# Designing a minibinder against Methanosarcina serine acetyltransferase

Our target was serine acetyltransferase from Methanosarcina.

Target sequence: MSKVTIFFLNISFKLIFWYRISRYCYLKSKMTRRALVFIKYRQYLLGGNEIDYRAKLGKEIKFAHPSGVIIGAGVVIEDKVTIFQQTTFGSHGHKDEPKSYPTIKQGAIIYSGAKVIGGITVHENAVIGANSVVLIDVPKNSTAVGIPAKIIE

Starting binder: SNEFAHISKAGKERMGKFFGDFFEYAIEEGYSDTEIWQILYNMQDWGLPMTDYQKDVLAELSRKLEAEQ

Every structure and binding effect here was a computed prediction, plausible but never measured.

## The helical faces and their edges

Swapping in F22W and Q69A was predicted to leave our first mutant a far weaker binder. In binder helix 1, F22 had nestled against the target's R20, I21 and Y24, and tryptophan kept these while reaching F17. At the binder's tail, alanine gave up only glancing contacts, and elsewhere Y25 lost the target's K28. Perhaps the larger ring fitted poorly, but we couldn't separate the two mutations.

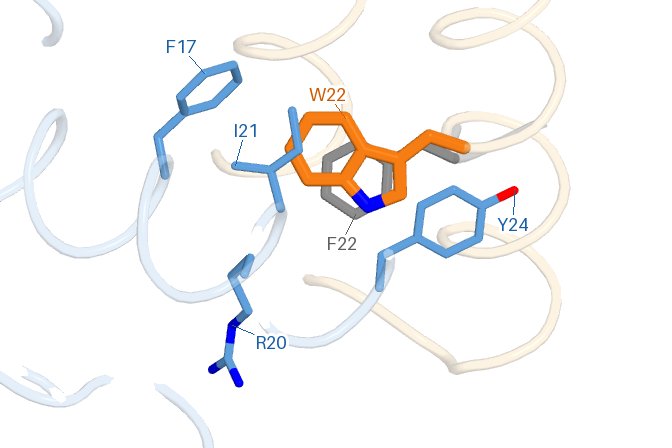
F22W beside target F17, R20, I21 and Y24, with the old side chain gray, the new one orange and target residues blue. These views use one predicted model apiece and draw its polar contacts as dashes; the discussion ignores those that don't recur across predictions.

Judged against the working design, still our starting sequence, F19H with E29P gave greatly diminished predicted binding. Binder F19 had rested on the target's I21, while E29 only grazed its K59. The mutant couldn't be placed reliably. A polar ring on a greasy patch or a proline in helix 1 could have been responsible.

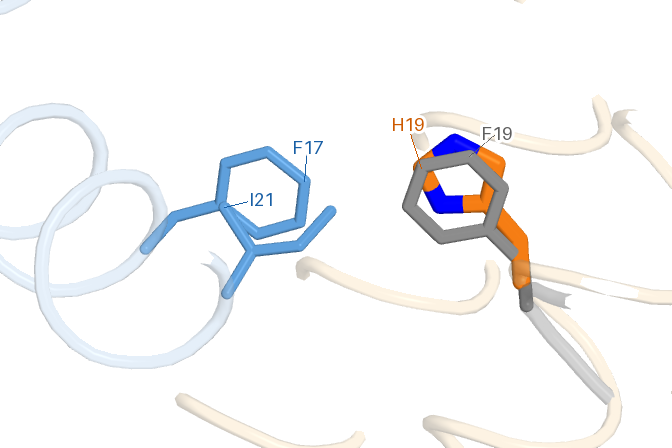
F19H, with target F17 and I21.

For predicted binding, E66P was about neutral. Proline removed this helix 3 residue's contact with target V4, and binder E35 slipped off target I16. Apparently neither contact mattered much, and proline may have been tolerable so near the chain's end.

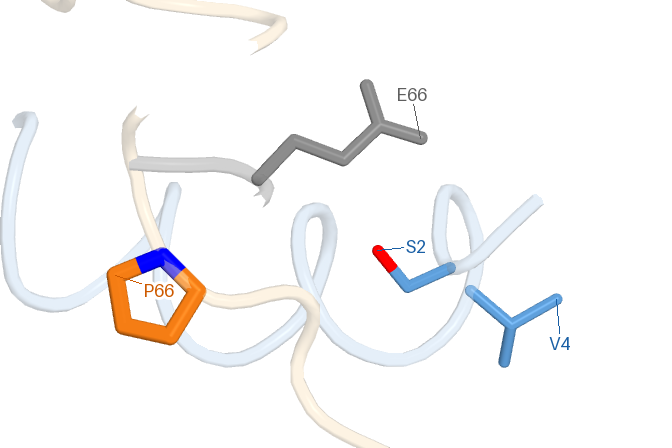
E66P, with target S2 and V4.

With F19Y and E29W in place, the binder was expected to bind less well. Tyrosine still lay on the target's I21, and tryptophan merely brushed its K59. Binder E35 lost target I16, but that had been harmless in the previous mutant, so the contacts didn't explain this decline.

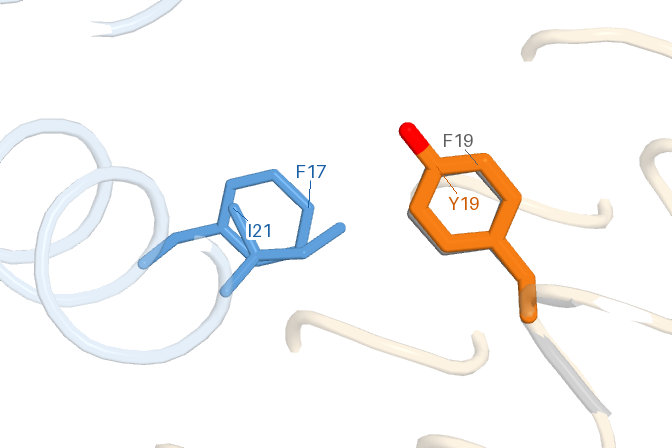
F19Y, with target F17 and I21.

Next came F22E with W37L, and modelled binding deteriorated sharply. No dependable bound arrangement emerged. We had put a charge where F22 met the target's R20, I21 and Y24, and also shrunk the helix 2 residue covering its V4 and F8. Either could have undermined the packing.

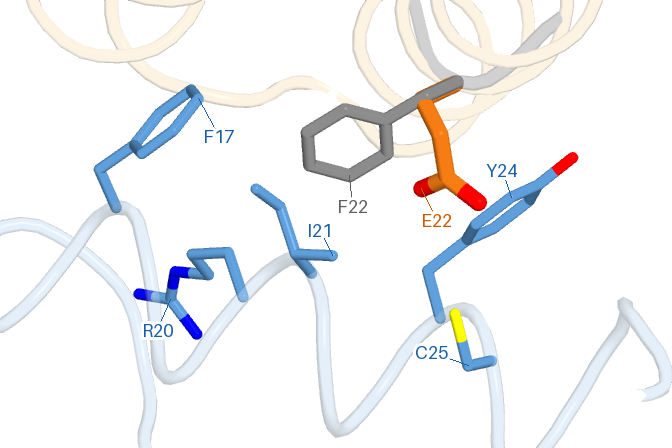
F22E laid onto the earlier design's pose, with target F17, R20, I21, Y24 and C25.

Swapping in F22K alone also left a far weaker predicted binder, again without a trustworthy placement. Lysine offered no ring and would have brought positive charge near the target's R20. Taken together, the mutants suggested that this site suited an uncharged ring of phenylalanine's size.

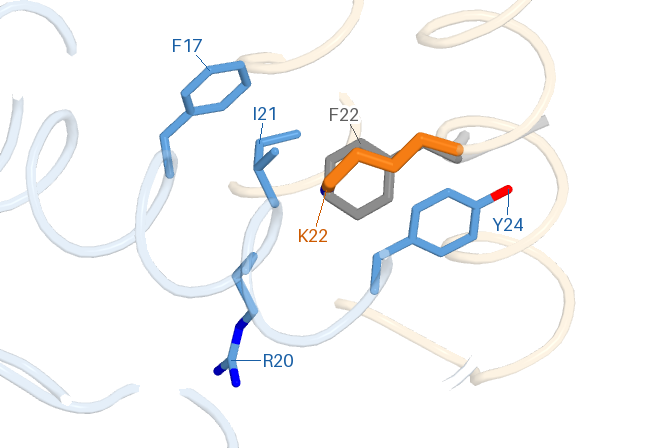
F22K, with target F17, R20, I21 and Y24.

## Helix 2 and the loop before it

Judged against the working design, D45N improved predicted binding. Neither side chain at this helix 2 position held a lasting contact with the target. Elsewhere, binder Q38 gained a hydrogen bond to the backbone of target F13, binder Y41 and Q69 met target L9 and V4 respectively, and binder E35 left target I16. Removing the charge may have helped indirectly. We carried D45N forward.

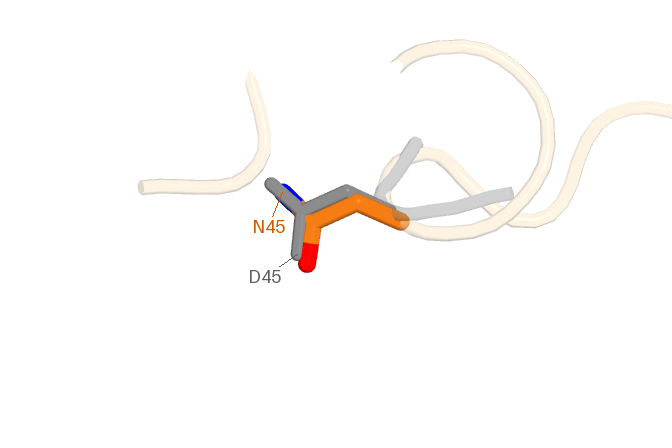
D45N, with no target residue near enough to draw.

The pair Y31D and Q38R was detrimental to modelled binding. In the binder's loop, Y31 had leaned on the target's R20, which aspartate scarcely reached despite its opposite charge. Arginine moved position 38's hydrogen bond from the backbone of target F13 to that of F8, and came close to the target's positive K14. Lost packing and charge repulsion were both plausible causes.

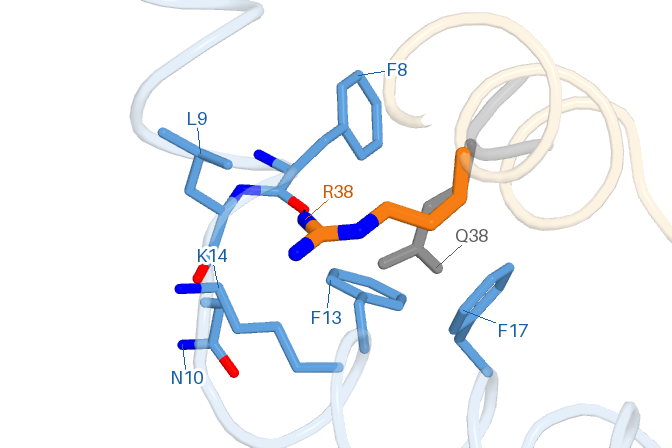
Q38R, with target F8, L9, F13, K14 and F17.

With E35I in place, the binder was predicted to bind far worse. E35 in helix 2 had formed a salt bridge with the target's R20, whereas isoleucine only skimmed its I16, F17 and R20. Binder W46 also lost target F17. Even among hydrophobic neighbors, this position seemed to need its charge.

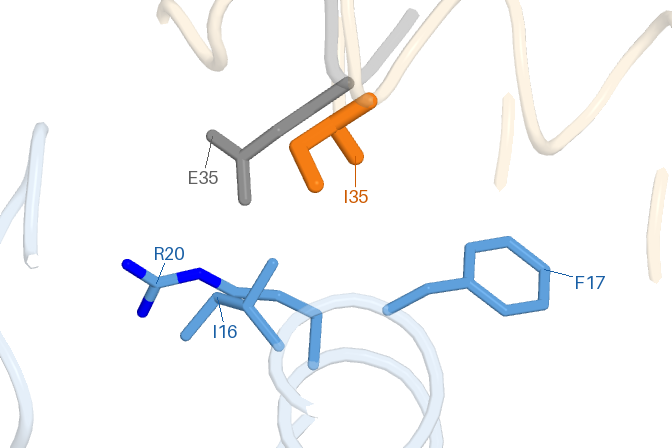
E35I, with target I16, F17 and R20.

## Around the target's aromatic residues

We then tried Y25W, and relative to the working design, computed binding improved. Both rings in helix 1 lay against the target's Y24 and K28. Around them, binder F18, Y31 and E35 gained packing on target K30, K59 and R20 respectively, although binder W37 lost target V4. The broader ring may have settled this face more snugly. Y25W joined D45N.

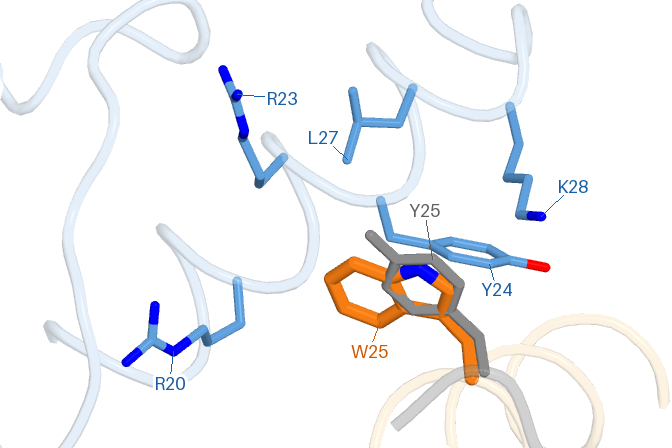
Y25W, with target R20, R23, Y24, L27 and K28.

Swapping in F18L and D21F was predicted to weaken binding greatly. In helix 1, F18 had spanned the target's I21, Y24, C25 and K30, while leucine reached just Y24 and M31. Binder position 21 hardly met target Y24 before or after. Binder F19 and F22 picked up target F17, but E35 lost its packing on target R20. Losing the F18 ring looked the likelier cause, though we never tested it alone.

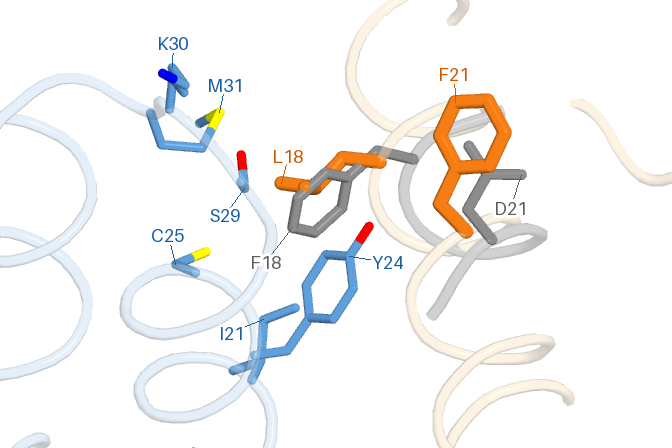
F18L and D21F, with target I21, Y24, C25, K30 and M31.

Against the working design, T34Y with Q38P gave better predicted binding. In helix 2, tyrosine kept threonine's contacts with target F8 and F13 and added F7, a natural setting for an aromatic ring. Proline traded glutamine's contacts with target L9, F13 and F17 for F8. Binder F22 gained target F17, and binder W37 and L65 gained target V4, while Y41 left target L9. Proline often disrupts helices, so it may have been merely tolerated, or may have usefully adjusted this one. We kept both mutations without knowing their separate effects.

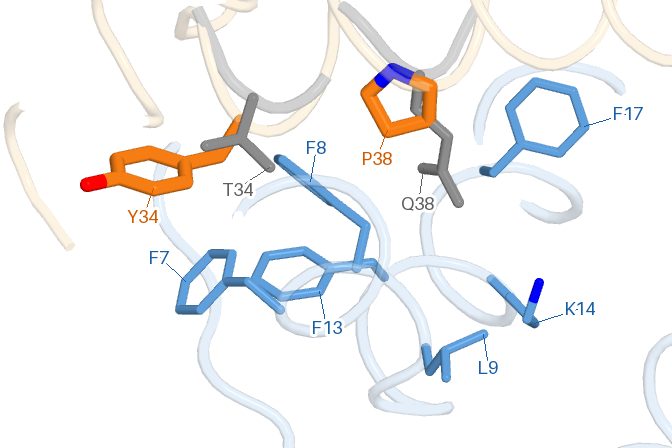
T34Y and Q38P, with target F7, F8, L9, F13 and F17.

## The binder's termini

For modelled binding, E3Q was roughly neutral. The binder's N-terminal loop lost its salt bridge to the target's R42, and glutamine only brushed that residue and F38. Perhaps this peripheral charge pair was too exposed to water to contribute much. We retained E3.

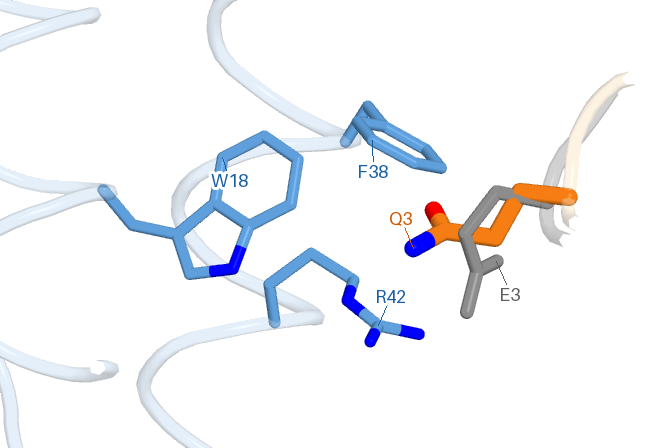
E3Q, with target W18, F38 and R42.

With E3Q and Q69E together, the binder was expected to bind worse. The same salt bridge went, and the binder's last residue kept target K3 but lost F7. Binder E35 and N42 also lost packing on target R20 and F17 respectively. Since E3Q alone had changed little, suspicion fell on Q69E, whose charge may have suited an aromatic neighbor poorly.

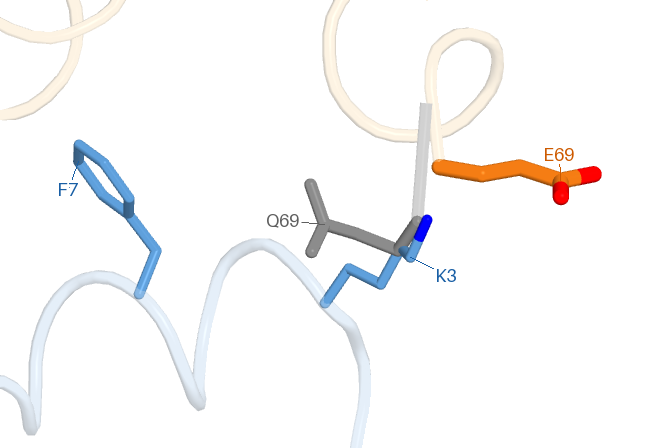
Q69E, with target K3 and F7.

## Near the target's K59 and V4

Next was E29I, and predicted binding deteriorated. This helix 1 residue kept its backbone hydrogen bond to the target's K59, while binder F22 lost target F17. Branched isoleucine may have nudged the helix, but the local contact offered no explanation.

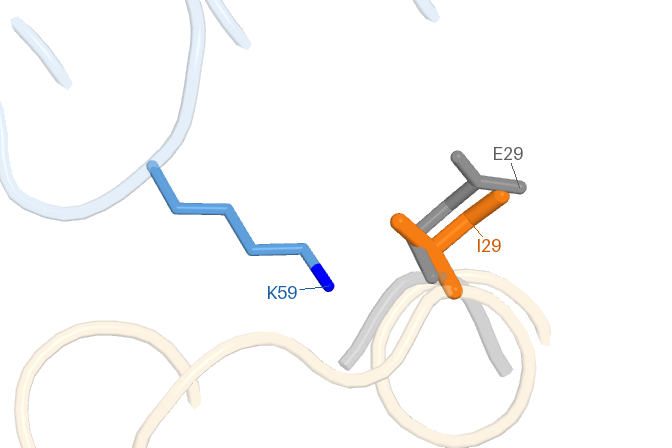
E29I, with target K59.

Swapping in S62K left a weaker binder in the prediction. Serine in helix 3 had only grazed the target's V4, and lysine found no stable partner. Meanwhile, binder Y34, P38 and L65 all came away from target F8, suggesting that the long, charged side chain disturbed nearby packing.

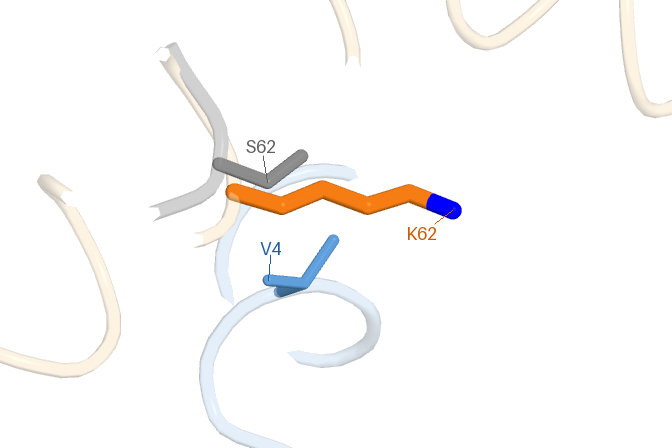
S62K, with target V4.

Judged against the working design, Y31M made essentially no difference to computed binding. At this loop position, methionine lost the target's K59 but still lay along its R20, which the earlier aspartate had hardly reached. Packing on that arginine seemed more important than having a ring. We stayed with Y31.

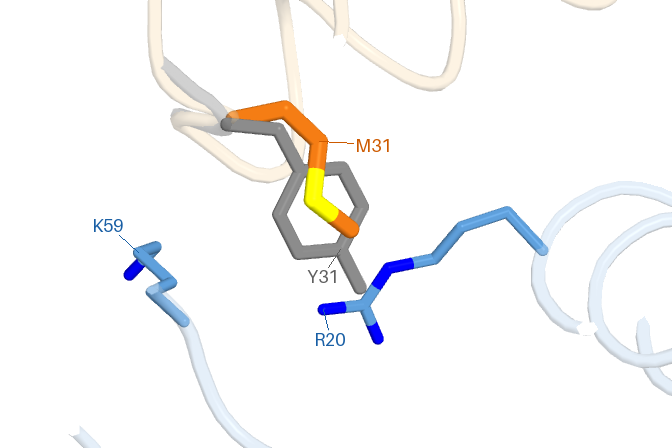
Y31M, with target R20 and K59.

For predicted binding, W37V was detrimental. Tryptophan had stretched from helix 2 onto the target's V4 and F8, and valine held neither. Binder Y34 also lost F8 on the target, and binder L65 lost both residues, so the large ring probably supported the whole cluster.

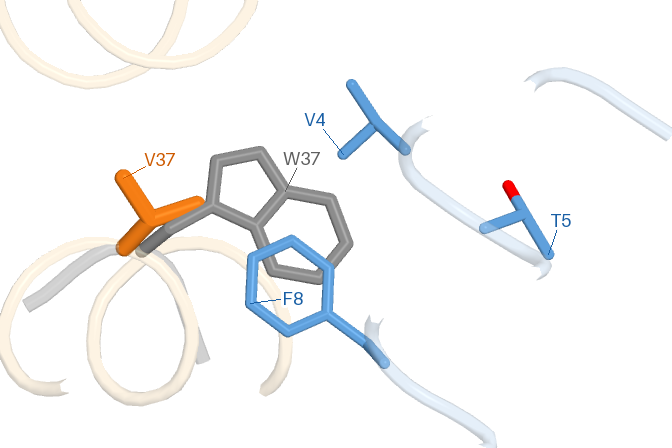
W37V, with target V4, T5 and F8.

## The whole interface

Our best design combined D45N, Y25W, T34Y and Q38P. Its interface was confidently modelled, and it was predicted to bind far better than the start.

Final binder: SNEFAHISKAGKERMGKFFGDFFEWAIEEGYSDYEIWPILYNMQNWGLPMTDYQKDVLAELSRKLEAEQ

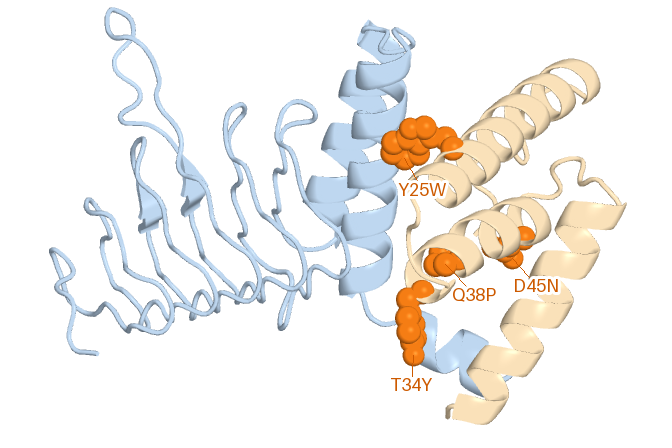
The final complex, with the target pale blue, the binder pale orange and side chains changed from the start as orange spheres.

So what did this target want? The predictions favored aromatic side chains in helix 1, with phenylalanine at 18, 19 and 22 and tryptophan at 25, over the patch around the target's I21 and Y24. At the target's R20, they favored a salt bridge from binder E35 and a side chain long enough to pack at 31. Over the target's V4, F7, F8 and F13, they favored a bulky W37 alongside the binder's Y34 and P38 pair and L65. At binder position 45, neutral asparagine was preferred to aspartate.

The predictions argued against charge at binder position 22, removing the acid at 35, shrinking 37, isoleucine at 29 and lysine at 62. Less certainly, because they came in paired mutations, replacing F18 or F19 and putting an acid at 31 or 69 were also changes to avoid.